The target is the protein with UniProt accession Q8LAR0.

Target sequence: FNDGLLPNGDFELGPRHSDMKGTQVINITAIPNWELSGFVEYIPSGHKQGDMILVVPKGAFAVRLGNEASIKQKISVKKGSYYSITFSAARTCAQDERLNVSVAPHHAVMPIQTVYSSSGWDLYSWAFKAQSDYADIVIHNPGVEEDPACGPLIDGVAMRALFPPRPTNKNILKNGGFEEGPWVLPNISSGVLIPPNSIDDHSPLPGWMVESLKAVKYIDSDHFSVPQGRRAVELVAGKESAVAQVVRTIPGKTYVLSFSVGDASNACAGSMIVEAFAGKDTIKVPYESKGKGGFKRSSLRFVAVSSRTRVMFYSTFYAMRNDDFSSLCGPVIDDVKLLSARRP

Starting minibinder sequence: SKVTLRIEFTVPDPETAEKIAEHLKDLIRWLAETLGLEVEIEVEVRGDTVIVTIKIKGDPEEIEKLIKVLLMYLEDQAAKLGAKVEVEVERE

Backbone model:
């Protein structure tokens, strides 16, 4: 498998007209490279359905997953390796919508009722460890509504091999630069959501868990300003957007947690505060954002009280971008290091 | 309202040209039916080049939607196939 879009992952190769009734796809193999089940529609951008206009933000076509609908593709993988899946999704109904992403026996149910980007489309990510030389990737709408067509739009299904970093001799925190993470689709500048998760081994951001009500956003230096390297994390929903890692520490030993706080150059202006935690120790880092990039460095010195210390970040800034008044945004964290200090 | 599109799509080989021509006719008919438009489609394949002439009649707003979707599809296919696309639009 090569990183990037799955075969026909952008759905630009569609069914033949004879395999459709209106926009409904009636042949389970009609979309090349995909196996379908349930109520599936093939949607051209701008298609009107009742009073609703279904817009595809990139490309000409997307797939809509109605009642209990799924799409499936078998992909060759390397047994024992880790992979992330990214895909674009948008809700089309007023009710709660969700997607179940799976590679058996593992799955994640992702709520999509929160809209992070003004377009209504967000990029979601999930991760799995390959159990065999192939993966059956399934994206499923478990919902059942009176209108059988009701359900999320899907586009841009991609996959990336993950190489989880190991701690170094000096920095005991894994992936502190966020350089390892999900596939960033070219020419899509919305960032990639890492939804809340509780499974460390299946995080699309290796080493980190999203232990909050809402996602964090994984951003890249081609589309955003990042403090260091090519990747960073944006905390987009105040205290409801948090990332954490548990590290091994020695009780009684002194450590220094250091990190950068900045903005993504995405017009997210305002008075921000990032809260960083190491166990019960905390620091509040104010950052006056002009929404035009930049960062500052901060640190927290603490004495470990346990063999395991939880490092966590969230912000108290819950706002929308000043240029569209609709997209969620917040401070950026990057370049996180946890080093032992020699003495008090 | 009435619009004529002429599309020239040049691909690396004649077999691909014939497959694209067939697929494109099917796609245009589906889009027209979905949008409530009348279409007349003429397709000519000259070696590695597909020439499609489409006469579209109906609601001007729906005609523009069909044109937009078709152009987005053609640009995507051109990028994937290393093809050249030329499009002429005549509105009456």
């Amino acid at each position: 498998f090569n990183d990037g879009l799955l075969p026909n992952g952008d759905f630009e190769l569609g069914p033949r007209h004879s395999d459709m009734k209106g926009t409904q796809v009636i042949n389970i193999t009609a979309i090349p490279n995909w196996e379908l089940s349930g109520f599936v529609e093939y949607i051209p951008s701008g298609h009107k359905q009742g009073d609703m206009i279904l817009v595809v933000p990139k490309g000409a076509f997307a797939v809509r997953l109605g009642n209990e609908a799924s799409i499936k593709q078998k992909i060759s993988v390397k047994k024992g390796s880790y992979y992330s899946i990214t895909f674009s999704a948008a809700r089309t109904c007023a009710q709660d919508e969700r997607l179940n992403v799976s590679v058996a026996p593992h799955h994640a149910v992702m709520p999509i009722q929160t809209v992070y980007s003004s377009s209504g489309w967000d990029l979601y990510s999930w991760a799995f460890k390959a159990q065999s030389d192939y993966a059956d990737i399934v994206i499923h709408n478990p919902g059942v509504e009176e209108d059988p067509a009701c359900g999320p739009l899907i586009d841009g299904v991609a996959m990336r091999a993950l190489f989880p970093p190991r701690p170094t001799n000096k920095n005991i925190l894994k992936n502190g630069g966020f350089e390892e993470g999900p596939w960033v689709l070219p020419n899509i500048s919305s960032g990639v959501l890492i939804p809340p998760n509780s499974i460390d081994d299946h995080s699309p951001l290796p080493g980190w868990m999203v232990e909050s009500l809402k996602a964090v956003k994984y951003i890249d230096s081609d589309h955003f300003s990042v403090p260091q390297g090519r990747r960073a994390v944006e905390l987009v929903a105040g205290k409801e957007s948090a990332v954490a890692q548990v590290v091994r520490t020695i009780p009684g030993k002194t450590y220094v947690l250091s990190f950068s706080v900045g903005d993504a150059s995405n017009a997210c202006a305002g008075s921000m505060i990032v809260e960083a935690f190491a166990g019960k120790d905390t620091i509040k880092v104010p950052y006056e954002s002009k929404g035009k990039g930049g960062f500052k460095r901060s640190s927290l010195r603490f004495v470990a009280v346990s063999s395991r210390t939880r490092v966590m970040f969230y912000s108290t800034f819950y706002a929308m971008r000043n240029d569209d008044f609709s997209s969620l945004c917040g401070p950026v964290i990057d370049d996180v290091k946890l080093l032992s200090a020699r003495r008090p | 309202s009435k619009v004529t599109l002429r599309i020239e799509f040049t691909v690396p080989d004649p077999e691909t040209a014939e497959k694209i021509a067939e697929h494109l006719k099917d796609l245009i008919r589906w889009l027209a039916e979905t949008l409530g438009l009348e279409v007349e489609i003429e397709v000519e394949v000259r070696g590695d080049t597909v020439i499609v002439t489409i006469k579209i009649k109906g609601d001007p707003e729906e005609i523009e939607k069909l044109i937009k979707v078709l152009l987005m599809y053609l640009e995507d296919q051109a990028a994937k196939l290393g093809a050249k696309v030329e499009v002429e639009v005549e509105r009456e």

All structures and binding effects described here are computed rather than measured, and would have to be confirmed by experiment.

## Variant 1: Trp30Gly

Binder Trp30, in helix 1, lies against target His17, Met20, Thr23, Tyr42, Pro44 and Phe61 and hydrogen-bonds to the backbone of Gly22. Replacing it with glycine is predicted to be very harmful, and the starting sequence remains the working design. The variant cannot be placed reliably on the target. Glycine supplies neither the broad indole surface nor its hydrogen-bond donor, and its flexibility may also destabilize the helix.

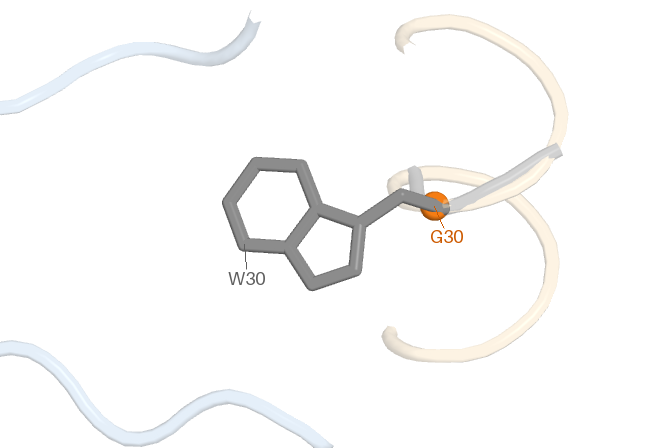
Close-up of Trp30Gly with the old binder overlaid on the new pose; in all close-ups the old side chain is gray, the new one orange and any target residues blue. Dashes in these pictures mark polar contacts in a single prediction; some don't hold up in repeat predictions, and the text doesn't count them.

## Variant 2: Asp26Gln + Arg29Leu

Both mutations fall in binder helix 1. Asp26 rests against target Arg16 and His17 and hydrogen-bonds to the His17 backbone, whereas Arg29 only grazes His17. The pair scores far below the working design and is dropped. No dependable binding mode emerges. Glutamine, longer than aspartate and uncharged, may fail to reproduce the backbone hydrogen bond, but its effect cannot be separated from that of the leucine.

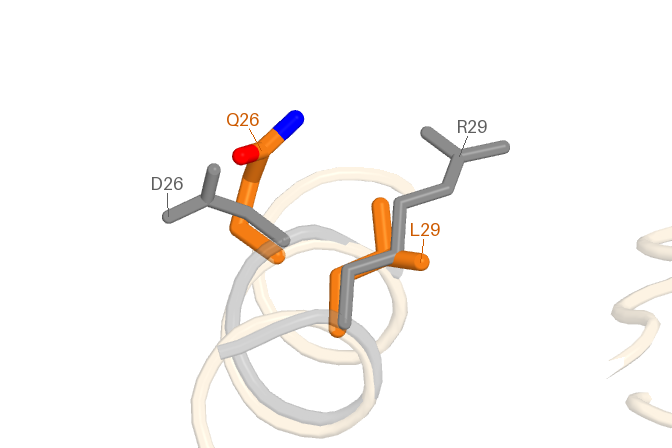
Close-up of Asp26Gln + Arg29Leu, with the old binder overlaid on the new pose.

## Variant 3: Met72Asp

Met72, in binder helix 2, contacts Gly59 and Ala60 in a target loop. With aspartate here, the modelled interaction gets much weaker, so methionine stays. The binder's position on the target becomes uncertain. A likely reason is that these small, uncharged target residues offer little to compensate a carboxylate for the loss of its surrounding water.

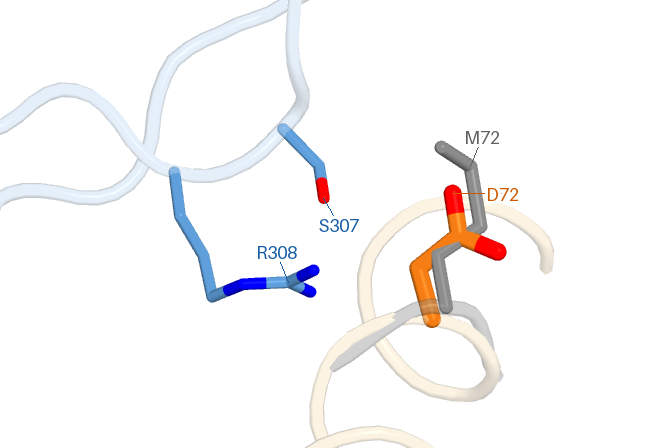
Met72Asp, with the old binder overlaid on the new pose and target Ser307 and Arg308 drawn.

## Variant 4: Met72Leu + Tyr73Trp

These mutations affect neighbors in binder helix 2, where Met72 meets target Gly59 and Ala60 and Tyr73 leans on the target strand residue Phe61. The calculation strongly favors the combination, which becomes the working design. Leu72 contacts Ala60, while Trp73 keeps the Phe61 contact and adds a hydrogen bond to the backbone of target Glu12. The indole plausibly helps by combining aromatic packing with a well-placed donor, although this variant does not isolate either mutation.

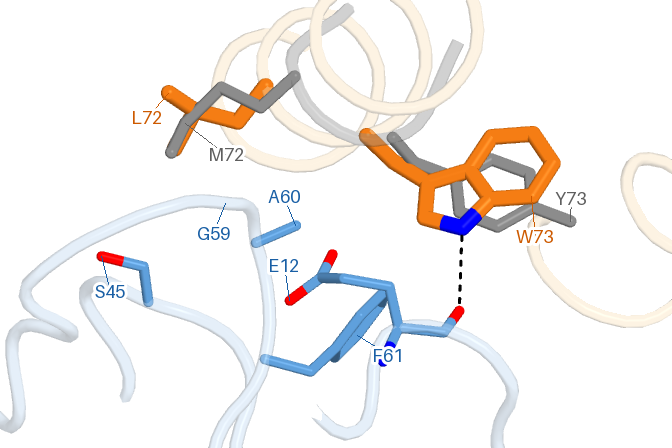
Met72Leu + Tyr73Trp, shown with target Glu12, Ser45, Gly59, Ala60 and Phe61.

## Variant 5: Leu72Asp

Binder Leu72 sits against target Ala60. The aspartate variant is far inferior by the score, and leucine is retained. The calculation finds no convincing arrangement of the complex. Aspartate has now fared poorly in place of both methionine and leucine, which suggests that this patch tolerates a short, charged side chain badly.

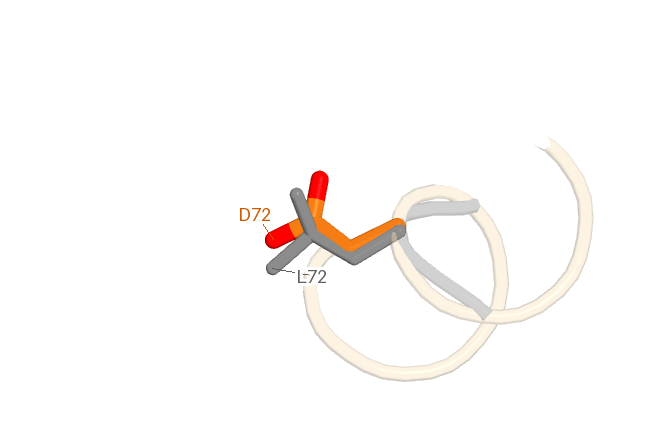
Close-up of Leu72Asp, with the old binder overlaid on the new pose.

## Variant 6: Leu72Phe + Trp73Tyr

In the working design, Leu72 touches target Ala60, and Trp73 engages target Phe61 and the Glu12 backbone. Mutating both is strongly disfavored by the calculation, and neither mutation is kept. The binding geometry is too uncertain to assign contacts. Phenylalanine may be too bulky and rigid beside the target loop, and tyrosine probably forfeits the indole hydrogen bond; either or both could be responsible.

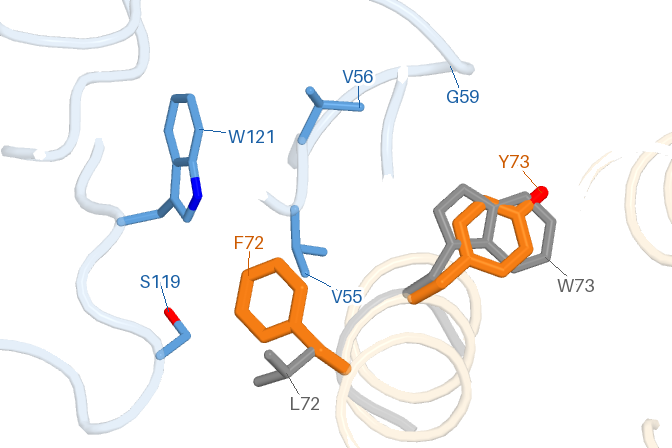
Leu72Phe + Trp73Tyr, with the old binder overlaid on the new pose and target Val55, Val56, Gly59, Ser119 and Trp121 drawn.

## Variant 7: Leu27Val + Trp73Tyr

Binder Leu27 and Trp73 reach target Phe61 from helices 1 and 2, respectively, and Trp73 also bonds to the target Glu12 backbone. The double mutant scores far below the working design and is set aside. It has no well-defined placement on the target. Shrinking both side chains may loosen the packing around Phe61 as well as remove the hydrogen bond, though the share of each mutation is unresolved.

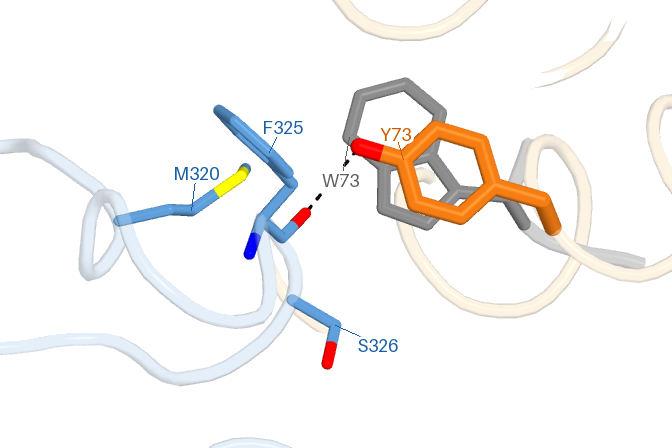
Trp73Tyr, with the old binder overlaid on the new pose and target Met320, Phe325 and Ser326 drawn.

## Variant 8: Lys65Ile + Gln77Met

In binder helix 2, Lys65 makes only marginal contact with target Gly46 and Lys48, as does Gln77 with target Glu12. Together the mutations are predicted to be helpful, and both enter the working design. Ile65 now rests on Gly46, and Met77 on target Leu13. The gain may come from added nonpolar packing, from removing a positive charge near target Lys48, or from both.

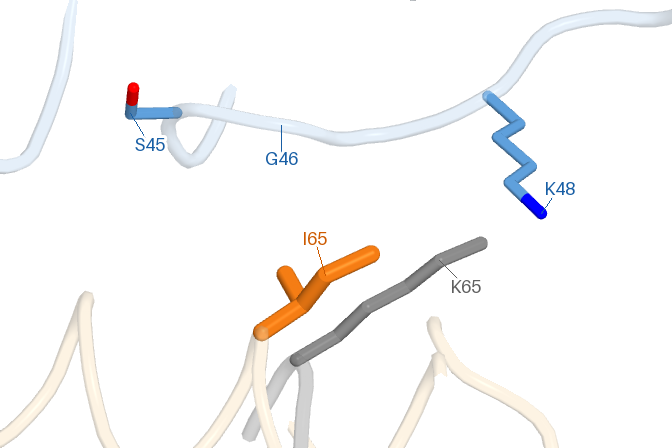
Lys65Ile, shown with target Ser45, Gly46 and Lys48.

## Variant 9: Arg29Gln

Arg29, in binder helix 1, just brushes target His17. Glutamine is predicted to be harmless but brings no advantage, so the working design is unchanged. Gln29 is similarly peripheral. Elsewhere, binder Glu22 gains a salt bridge with target Arg16 and binder Thr34 a contact with target His47, showing that extra contacts in a model need not improve the outcome.

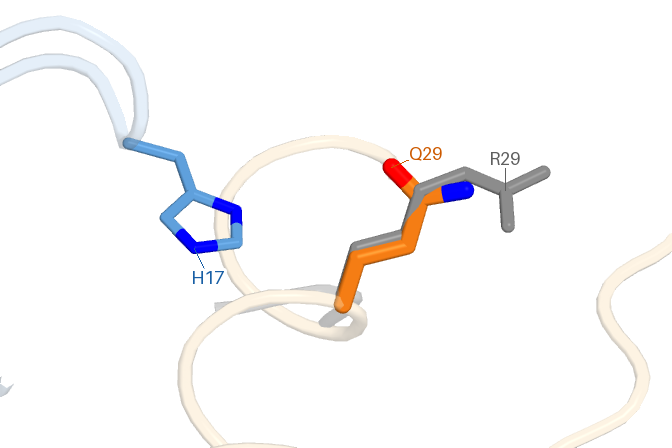
Arg29Gln, shown with target His17.

## Variant 10: Ile65Thr

Binder Ile65 lies against Gly46 in a target loop. The threonine variant scores about level with the working design, which keeps isoleucine. Thr65 preserves the Gly46 contact. Both side chains branch at the beta carbon, so a compact branched group may suffice here even when it is partly polar.

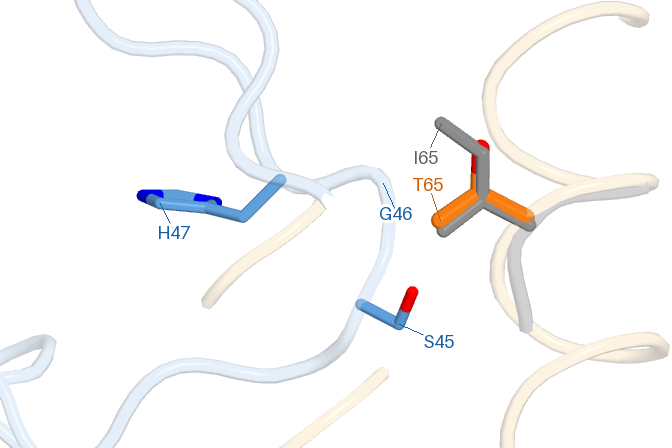
Ile65Thr, shown with target Ser45, Gly46 and His47.

## Variant 11: Arg29Met

This mutation puts a flexible, nonpolar side chain in place of binder Arg29, at the edge of contact with target His17. The modelled interaction is essentially unchanged, and the mutation is not carried forward. Met29 also scarcely reaches His17. Taken with the glutamine result, this suggests that simply removing the positive charge matters little.

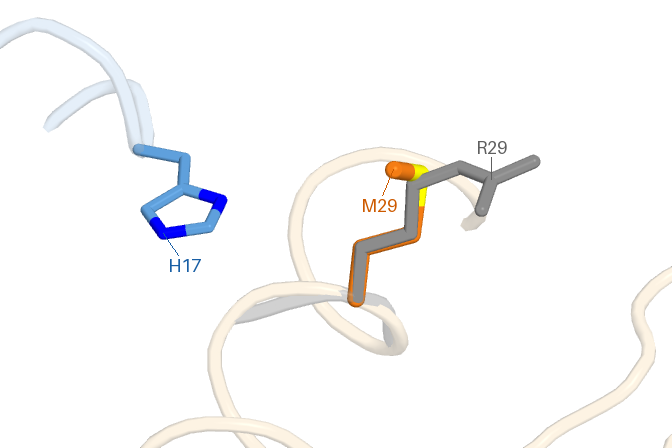
Arg29Met, shown with target His17.

## Variant 12: Arg29Glu

Here the charge is reversed at binder position 29, where arginine lightly touches target His17. The variant is superior by the score and becomes the working design. Glu29 makes the same glancing contact, so direct contacts do not explain the gain. Because neutral glutamine and methionine made no difference, the negative charge may be acting at longer range, perhaps toward target Arg16.

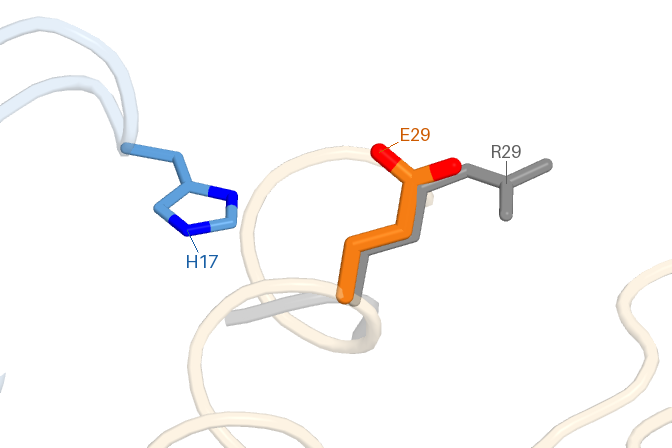
Arg29Glu, shown with target His17.

## Variant 13: Met77Asn

Met77, in binder helix 2, makes a nonpolar contact with target Leu13. Asparagine weakens the modelled interaction greatly, and methionine is kept. Asn77 has no persistent target contact, and binder Trp73 loses both its Glu12 hydrogen bond and its Phe61 packing. Binder Asp76 is no longer near the like-charged Glu12, and binder His23 and Asp26 gain contacts with target Arg16, including a hydrogen bond from His23, but these changes evidently do not compensate. The long methionine side chain may help hold this part of helix 2 against the target.

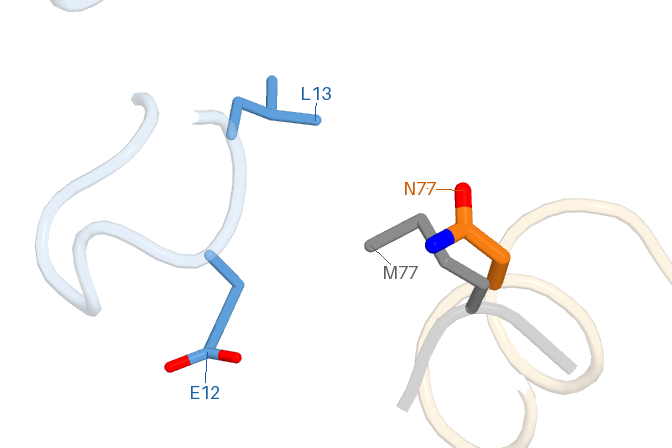
Met77Asn, shown with target Glu12 and Leu13.

## Variant 14: Leu27Val

Binder Leu27, which contacts target Phe61 from helix 1, is now mutated alone. Valine is disfavored by the calculation and is not adopted. Val27 hardly reaches Phe61, and binder Met77 loses its contact with target Leu13, although binder Asp26 gains one with target Arg16. Valine is probably too short to fill this space. The penalty is milder than in variant 7, consistent with an added cost from Trp73Tyr there, although the backgrounds differ.

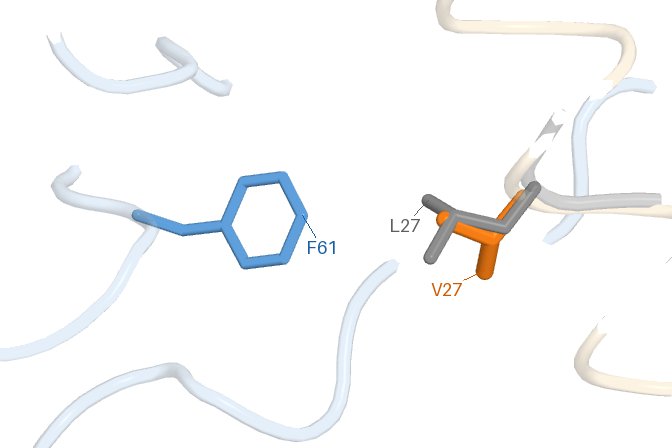
Leu27Val, shown with target Phe61.

## Final design

The best design overall is variant 12, which carries Arg29Glu + Lys65Ile + Met72Leu + Tyr73Trp + Gln77Met. It scores far above the starting design, and its interface is predicted with confidence.

Final sequence: SKVTLRIEFTVPDPETAEKIAEHLKDLIEWLAETLGLEVEIEVEVRGDTVIVTIKIKGDPEEIEILIKVLLLWLEDMAAKLGAKVEVEVERE

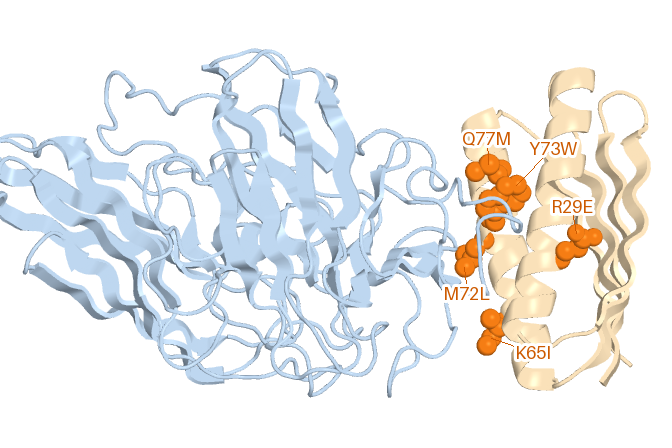
The whole final complex, with the target in pale blue, the binder in pale orange and side chains that differ from the start as orange spheres.

## What the target wants from a binder

The predictions favor two helices presenting aromatic and aliphatic side chains around target Pro44 and Phe61. On the binder, Trp30 is the central anchor, and both it and Trp73 combine ring packing with a hydrogen bond to the target backbone. Leucine is preferred to valine at position 27, position 72 suits a medium-sized nonpolar residue beside target Ala60, and position 77 suits a long nonpolar one that reaches target Leu13. Binder Leu31 and Val69 add further packing but were not varied.

Around this core, binder Asp26 and Glu33 hydrogen-bond to target His17, while binder Glu22 and Lys80 form salt bridges with target Arg16 and Asp10, respectively; none of these binder residues was tested alone. Position 65 accepts isoleucine or threonine, and position 29 tolerates several side chains, with glutamate favored. The calculations argue against glycine at 30, aspartate at 72, asparagine at 77 and valine at 27. They also disfavor Asp26Gln + Arg29Leu and both pairs that return Trp73 to tyrosine.